# Side-chain changes in an antibody Fv designed against a helix-turn-helix regulator

The target was a helix-turn-helix transcriptional regulator from Flavobacteriaceae. Its site comprised a highly charged helix, the following loop and parts of neighbouring helices.

Target sequence: MEPTQALLLANIKRIRKEKGLTQKDVAEGCGMLVPTYSRLERGGSNPSLASIVRIADALGIGVIELFQSSEIKDKSVAQKLSMINELSEYNRNVVTILLDSMIEKDRVEKLQDVKMKSRLSELNAIRKKA

Starting Fv, heavy and light chains: VH: QVQLVQSGAEVKKPGSSVKVSCKASGGTSSILFIHWVRQAPGQGLEWMGIIFSDDGSAYYNQRFKGRVTITADESTSTAYMELSSLRSEDTAVYYCARLRHPRRYGILTSVWGQGTLVTVSS VL: DIVMTQTPLSLSVTPGQPASISCRSSQSLVFYDGNNRLHWYLQKPGQSPQLLIYEASNRASGVPDRFSGSGSGTDFTLKISRVEAEDVGVYYCMQHRGLSLTFGQGTKLEIK

Predicted complex (target, then binder):
Amino acid sequence: MEPTQALLLANIKRIRKEKGLTQKDVAEGCGMLVPTYSRLERGGSNPSLASIVRIADALGIGVIELFQSSEIKDKSVAQKLSMINELSEYNRNVVTILLDSMIEKDRVEKLQDVKMKSRLSELNAIRKKA
Amino acid sequence: QVQLVQSGAEVKKPGSSVKVSCKASGGTSSILFIHWVRQAPGQGLEWMGIIFSDDGSAYYNQRFKGRVTITADESTSTAYMELSSLRSEDTAVYYCARLRHPRRYGILTSVWGQGTLVTVSS
Amino acid sequence: DIVMTQTPLSLSVTPGQPASISCRSSQSLVFYDGNNRLHWYLQKPGQSPQLLIYEASNRASGVPDRFSGSGSGTDFTLKISRVEAEDVGVYYCMQHRGLSLTFGQGTKLEIK
């Protein structure tokens, strides 16, 4: 399992338990069947970006919270990351796009070149229609 | 209203084990998320661990380092705490507790068992 | 682990007089929703702990309004505006920010 995916799943599980939520509570909140969510938490599936966003919403937290290390030693860095939701809409979007791009790049490089190729084709189609 | 009823007092010899039960009754009888806390005579409260009965995971205070096992049986609405390799310092009242923060609005639910005295004497 | 420090450890009060107990944590107790995961319990002689104040400042059901809690982050206070004989016992602050619980050492309240 990739280190970033392991961190993500560990944080999902930790935050769910800190909030006193069952797996059923989160599954219902993010529109997943309970067995599907349970398998995800055990590392039995590779969550999509859409699933990660819905899980964060079901937990009542920002997506960035799911990628924070529990062993952050520099609180100033941790404070800056936790303040992303307090940024202007424009600046929050820029930071979010950068984070999404880095996560997607790491995932794509290790999973499939086909998905990256398909996404580039879609972006080219949007640009040609403009 | 949920109540937590614990098993009776026990007297144990050093080196043995004790298993204390905690049964949920009344209201909703679910045995979700039970904490165990102990209190030695004249001392403060010490957290031992928690069971998350939905996925069966348990988390322990490192001070007990493998001597504590916390389990739950949802069919009987009962949680268990087992403490092994007993020492005289383990003489204490052992409590189970259900502590739940509201998901959105509401009050903290705080329910404690009556306590179980475990005496370890040679 | 989050360390909880309570002061004073013992308090002797004349009935009708105020009392104040301080609790300090080694880490912020602010939770994801902005609330403080700091609770106050009273343990009367021979009884299980009873919740007095949850999330720093909210009185539990049935708790008289002479009890009040304040503070945020790492520094918290429990106040009793007029101590009564029934208030005798040991007061504990407790953090529930993470998966573990941590209690202060306790403050024994006695009537002078």

All structures and binding outcomes came from a prediction model's assessment of each variant, and none was measured. Binder residues are labelled heavy or light and numbered sequentially along each chain, without an antibody numbering scheme. Each round was compared with the current lead, initially the starting Fv.

## 1. Heavy p.Asp55Leu/light p.Arg97Gly

As a result of these changes, much predicted affinity was lost. Heavy Asp55 had formed salt bridges with target Arg16 and Lys17, and light Arg97 with target Glu18. Neutral replacements cannot pair charges, a plausible cause, although the variant could not be placed reliably.

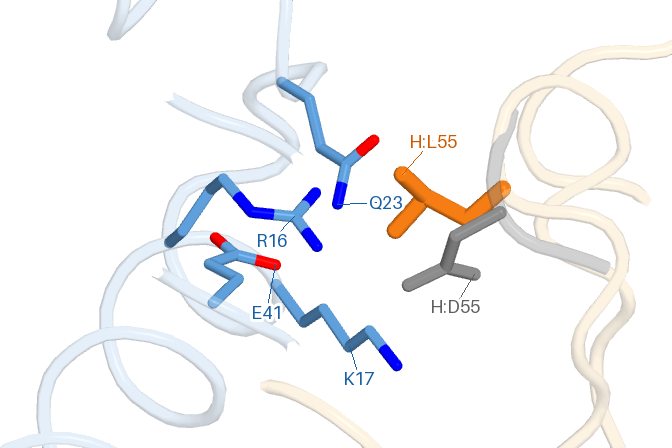
Heavy p.Asp55Leu overlaid on the earlier pose, with the old side chain gray, the new orange, and target Arg16, Lys17 and Glu41 blue. These views use one predicted model apiece and draw its polar contacts as dashes; the discussion ignores those that don't recur across predictions.

## 2. Heavy p.Arg100Asn/light p.Phe31Pro

With this pair installed, the Fv was modelled as a far inferior binder, of uncertain orientation. Light Phe31 had rested against target Glu18 and Lys19, whereas heavy Arg100 had only grazed target Gly20. Proline may have removed useful packing or distorted its loop.

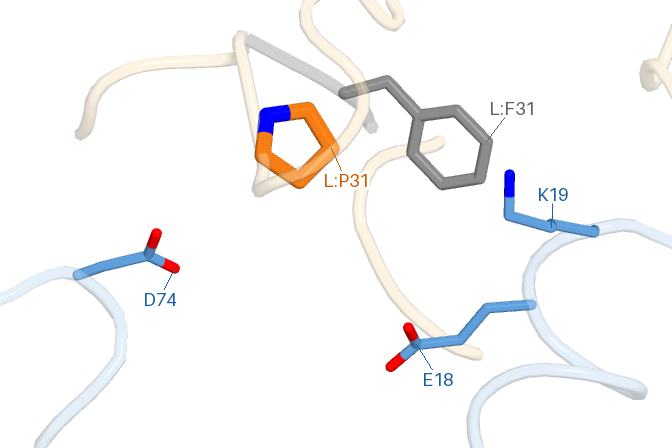
Light p.Phe31Pro beside target Glu18, Lys19 and Asp74.

## 3. Heavy p.Phe33Leu/p.Phe52Asp

These changes were predicted to yield a better binder, which became the current lead. Heavy Phe52 had lain against target Lys17; aspartate instead formed salt bridges with both target Arg16 and Lys17, apparently suiting this basic patch. Heavy Leu33 retained contact with target Gly20 and Thr22, exchanging Leu21 for Lys17. Elsewhere, heavy His101 gained a backbone hydrogen bond to target Lys19, while heavy Arg103 released target Asp25. Neither change could be credited alone.

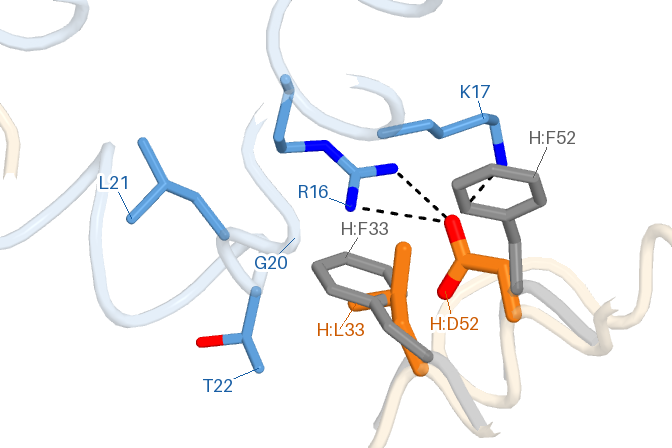
Heavy p.Phe33Leu/p.Phe52Asp near target Arg16, Lys17, Gly20 and Thr22, with the old binder overlaid on the new pose.

## 4. Heavy p.Leu33Tyr/light p.Tyr32Phe

In the model, this variant engaged the target far less strongly than the current lead did. Light Tyr32 had hydrogen-bonded to target Arg14, requiring a hydroxyl that phenylalanine lacks. Heavy Tyr33 may also have crowded the target loop, but no dependable pose was available to check.

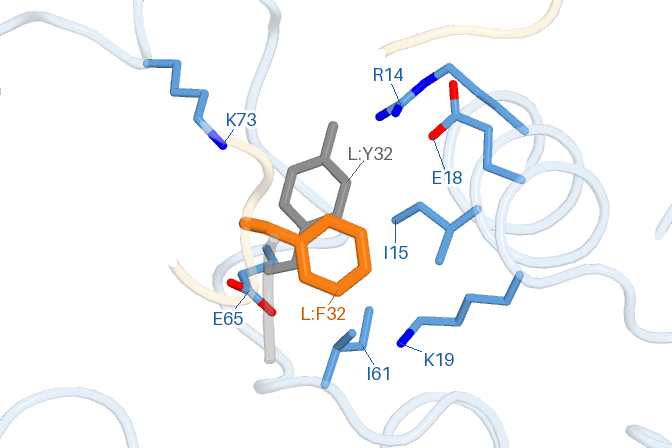
Light p.Tyr32Phe among target Arg14, Ile15, Ile61 and Glu65.

## 5. Heavy p.Asp52Glu/light p.Tyr32Ser

This pair appeared to compromise computed binding severely, leaving the complex's geometry uncertain. Serine removed the ring that had covered target Ile15, Ile61, Glu65 and Lys73. Glutamate preserved the charge, but its extra length may have disturbed pairing with target Arg16 and Lys17.

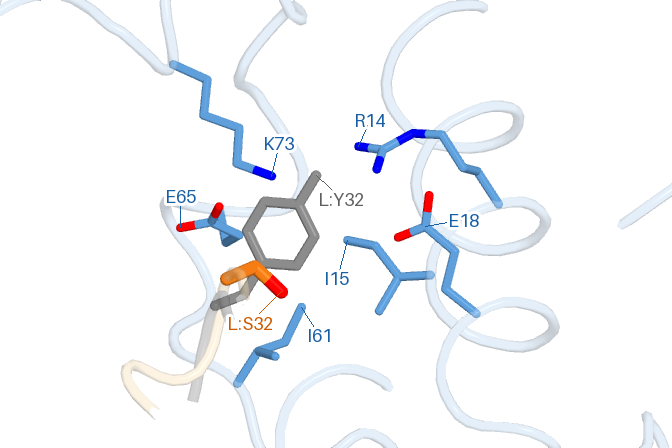
Light p.Tyr32Ser facing target Arg14, Ile15, Ile61 and Lys73.

## 6. Heavy p.Asp54Asn/p.Asp55Glu

Following these changes, predicted affinity fell sharply. Heavy Asn54 kept the hydrogen bond to the backbone of target Gln23 but lost the salt bridge to target Arg16. Heavy Glu55 paired with target Lys13 and Lys17 in place of Arg16 and Lys17. Both positions thus abandoned the same arginine, suggesting that charge placement mattered.

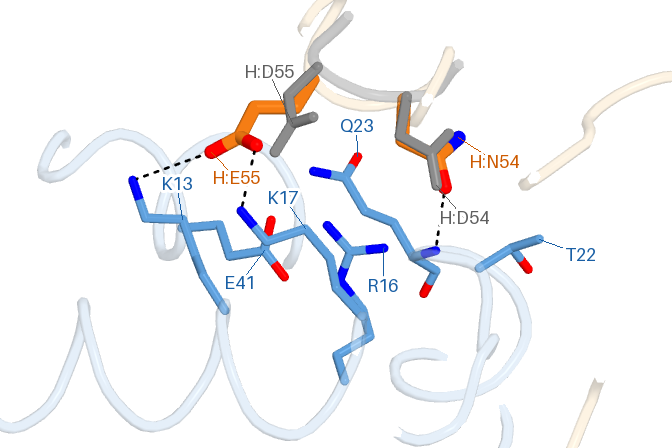
Heavy p.Asp54Asn/p.Asp55Glu with target Lys13, Arg16, Lys17 and Gln23.

## 7. Heavy p.Ser30Ile/light p.Tyr32Phe

Carrying these changes, the Fv was expected to be an inferior binder. Heavy position 30 made no lasting contact in either form. Light Phe32 retained most of the ring's packing but lost the hydrogen bond to target Arg14, making the missing hydroxyl the likelier cause.

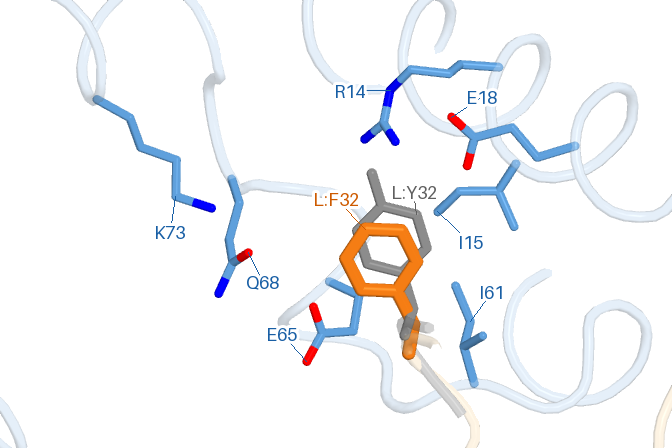
Light p.Tyr32Phe beside target Arg14, Ile15, Ile61 and Glu65.

## 8. Heavy p.Ser57Asp/light p.Phe31Tyr

Against the current lead, this pair was predicted to improve binding and was carried forward. Heavy Asp57 replaced serine's hydrogen bond to target Lys17 with a salt bridge. Light Tyr31 left target Ile15 but stayed against Glu18 and Lys19, adding a hydrogen bond to that glutamate. Either polar interaction could have contributed.

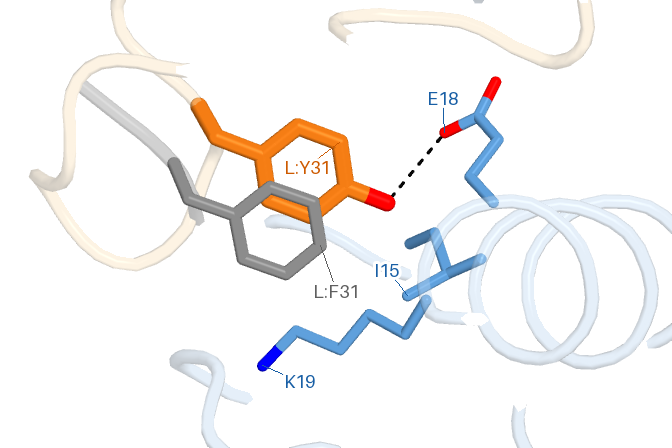
Light p.Phe31Tyr with target Ile15, Glu18 and Lys19.

## 9. Heavy p.Asp55Thr/p.Tyr59Asn

This variant bound far less strongly than the current lead in the prediction. Heavy Thr55 lost the salt bridges to target Arg16 and Lys17, while heavy Asn59 hydrogen-bonded to the lysine that tyrosine had packed against. Heavy Asp52 and Asp57 also lost their bridges to that lysine, suggesting an interdependent network.

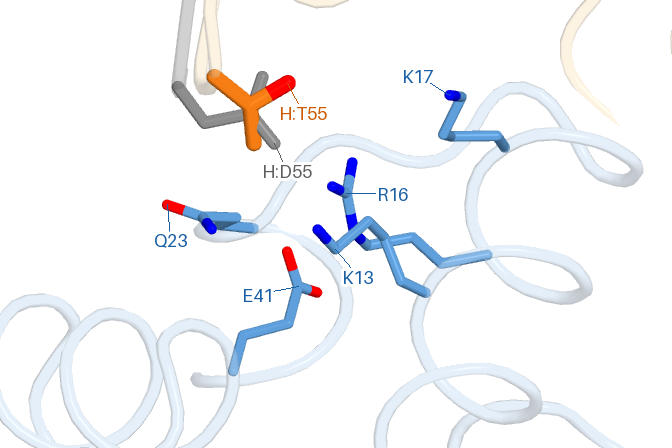
Heavy p.Asp55Thr near target Arg16, Lys17, Gln23 and Glu41.

## 10. Light p.Asp33Ile/p.Arg97Glu

By computation, these changes appeared to weaken binding greatly. Light Ile33 forfeited aspartate's salt bridge to target Lys19, and its neighbours suffered: light Tyr31 lost its packing and light Tyr32 its bond to target Arg14. Light Glu97 made no stable contact, and any relief of arginine's repulsion from target Lys73 evidently failed to compensate.

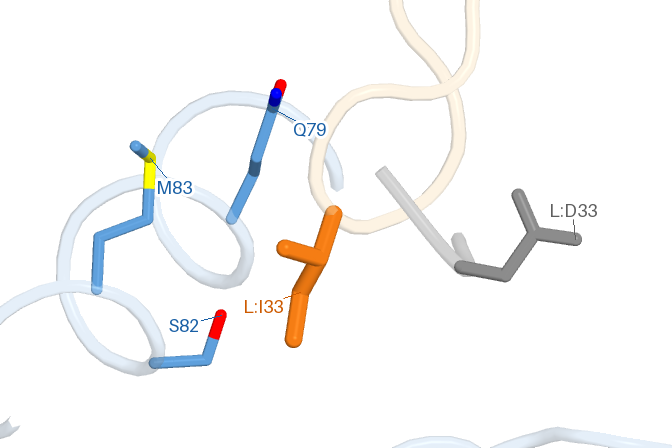
Light p.Asp33Ile with target Gln79, Ser82 and Met83, the old binder overlaid on the new pose.

## 11. Heavy p.Leu99Gln/p.Gly106Asn

As a result of this pair, modelled affinity declined. Heavy Leu99 had only skimmed the target, whereas glutamine hydrogen-bonded to the backbone of target Lys17 and Glu18. Heavy position 106 remained without persistent contact. However, heavy Arg100 and Arg103 lost contacts with target Leu21 and Lys19, respectively, so rearrangement of the binder's loop may have outweighed the new bonds.

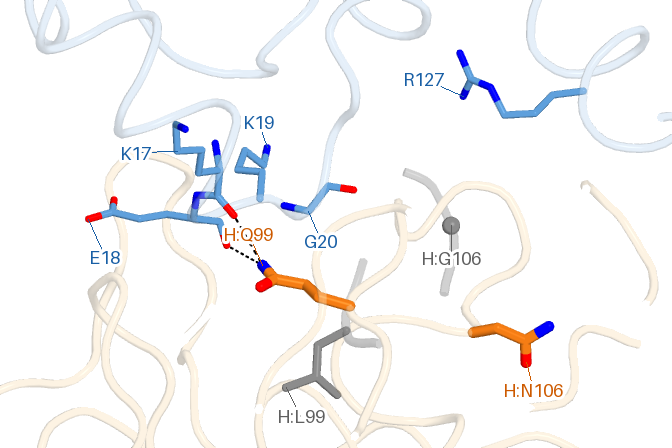
Heavy p.Leu99Gln/p.Gly106Asn with target Lys17, Glu18, Lys19 and Gly20.

## 12. Heavy p.Arg103Met/light p.Arg97Asp

With these changes installed, the Fv was predicted to be a roughly equivalent binder, and the current lead was retained. Heavy Met103 traded a salt bridge with target Asp57 and a hydrogen bond to target Lys19 for packing against target Leu21 and Asp25. Light Asp97 paired with target Lys75. Gains and losses may have cancelled.

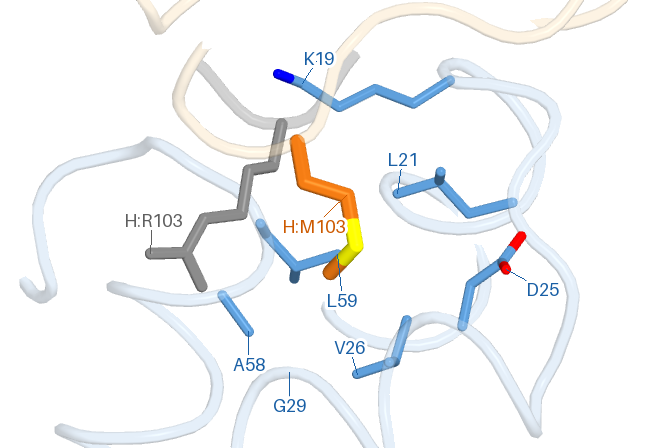
Heavy p.Arg103Met among target Leu21, Asp25 and Ala58.

## 13. Heavy p.Leu32Gly/p.Pro102Gly

These changes were predicted to give a better binder, which replaced the current lead. Heavy Gly32 lost most of leucine's contact with target Thr22, and heavy position 102 still only brushed target Lys19. Heavy Tyr59 gained a hydrogen bond to target Lys17, while heavy Arg103 lost one to target Lys19. These contacts did not clearly explain the improvement.

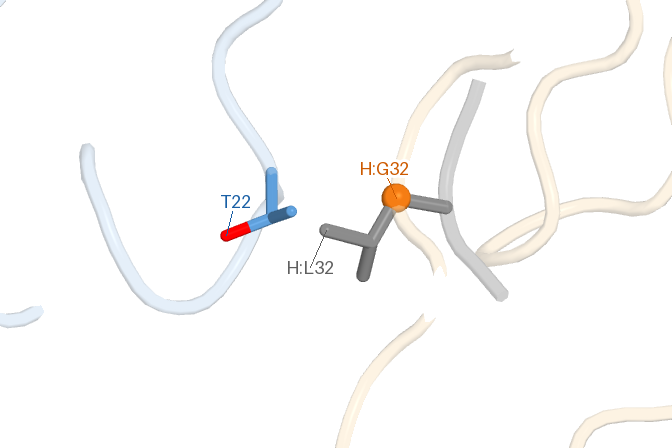
Heavy p.Leu32Gly beside target Thr22.

## 14. Heavy p.Leu33Tyr/p.Arg104Phe

As modelled, this variant engaged the target much more weakly than the current lead did. Heavy Tyr33 added hydrogen bonds to target Arg16 and the Leu21 backbone, but heavy Tyr59 lost its bond to target Lys17. Heavy Phe104 gave up the salt bridge to target Asp57. Either the lost charge or tyrosine's bulk could have been responsible.

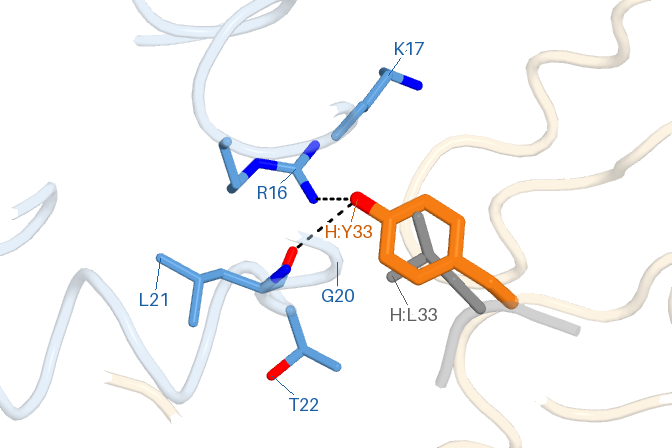
Heavy p.Leu33Tyr with target Arg16, Lys17, Gly20 and Leu21.

## 15. Heavy p.Asp52Ile/light p.Gly98Glu

This pair appeared to impair predicted binding severely. Heavy Ile52 still touched target Lys17 but could not pair with it or with target Arg16. Light position 98 remained marginally in contact with target Glu18, now as a like charge. The pose shifted and heavy His101 released target Lys19, plausibly because an electrostatic anchor was gone.

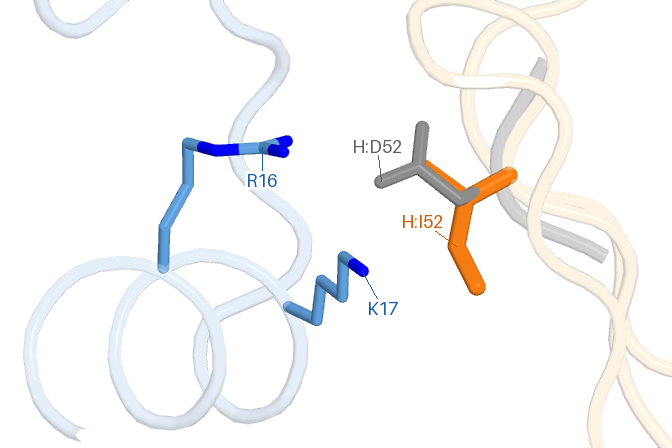
Heavy p.Asp52Ile facing target Arg16 and Lys17.

## 16. Heavy p.Asp52Thr/p.Asp55Ile

These changes brought a large loss of computed affinity. Both aspartates had bridged target Arg16 and Lys17. Without them the Fv adopted a different pose, with heavy Thr52 hydrogen-bonded to the backbone of target Gly31 and heavy Ile55 against target Met32 and Thr36. The acids therefore probably helped to position the binder.

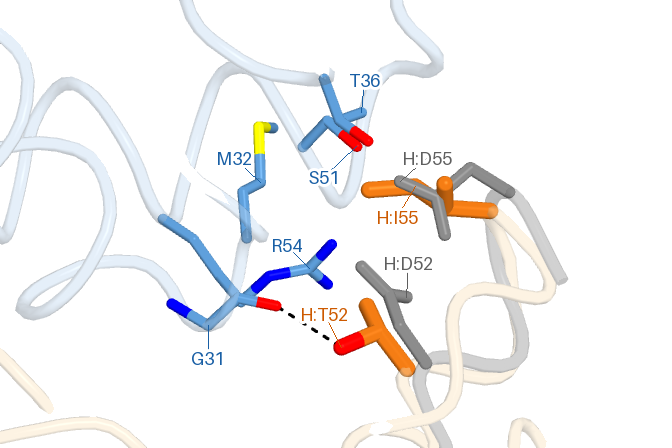
Heavy p.Asp52Thr/p.Asp55Ile near target Gly31, Met32 and Thr36, with the old binder overlaid on the new pose.

## What the predictions favored

The best design came from round 13 and was predicted to bind far better than the start. It carried heavy p.Leu32Gly/p.Phe33Leu/p.Phe52Asp/p.Ser57Asp/p.Pro102Gly and light p.Phe31Tyr.

Final sequence: VH: QVQLVQSGAEVKKPGSSVKVSCKASGGTSSIGLIHWVRQAPGQGLEWMGIIDSDDGDAYYNQRFKGRVTITADESTSTAYMELSSLRSEDTAVYYCARLRHGRRYGILTSVWGQGTLVTVSS VL: DIVMTQTPLSLSVTPGQPASISCRSSQSLVYYDGNNRLHWYLQKPGQSPQLLIYEASNRASGVPDRFSGSGSGTDFTLKISRVEAEDVGVYYCMQHRGLSLTFGQGTKLEIK

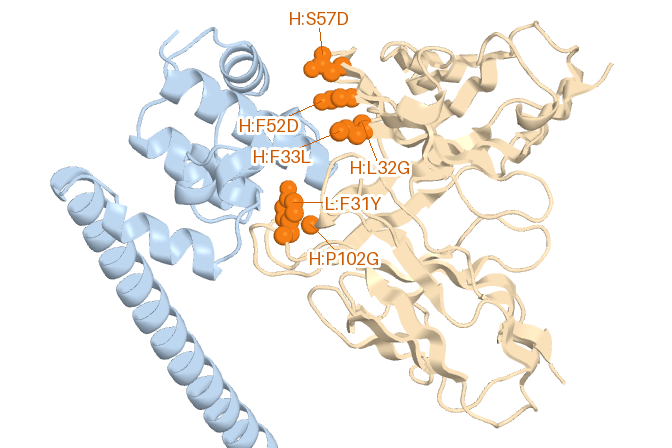
The final complex, with the target pale blue, the binder pale orange and side chains differing from the start as orange spheres.

Because changes came in pairs, individual preferences remained inferences. Above all, the predictions favored short acidic side chains around target Arg16 and Lys17: aspartates at heavy 52, 54, 55 and 57, supported by heavy Tyr59. On the light chain, tyrosines at 31 and 32 combined packing with hydrogen bonds to target Glu18 and Arg14, while light Asp33 paired with target Lys19. Leucine was favored at heavy 33, as were glycines jointly at heavy 32 and 102. Heavy Arg100, Arg103 and Arg104 met the acidic target residues Asp25 and Asp57, although heavy Arg103 appeared replaceable.

The predictions argued against neutralizing or lengthening the aspartates at heavy 52 and 55, removing the charge at heavy 54, heavy 104 or light 33, stripping the light tyrosines of ring or hydroxyl, and placing tyrosine at heavy 33.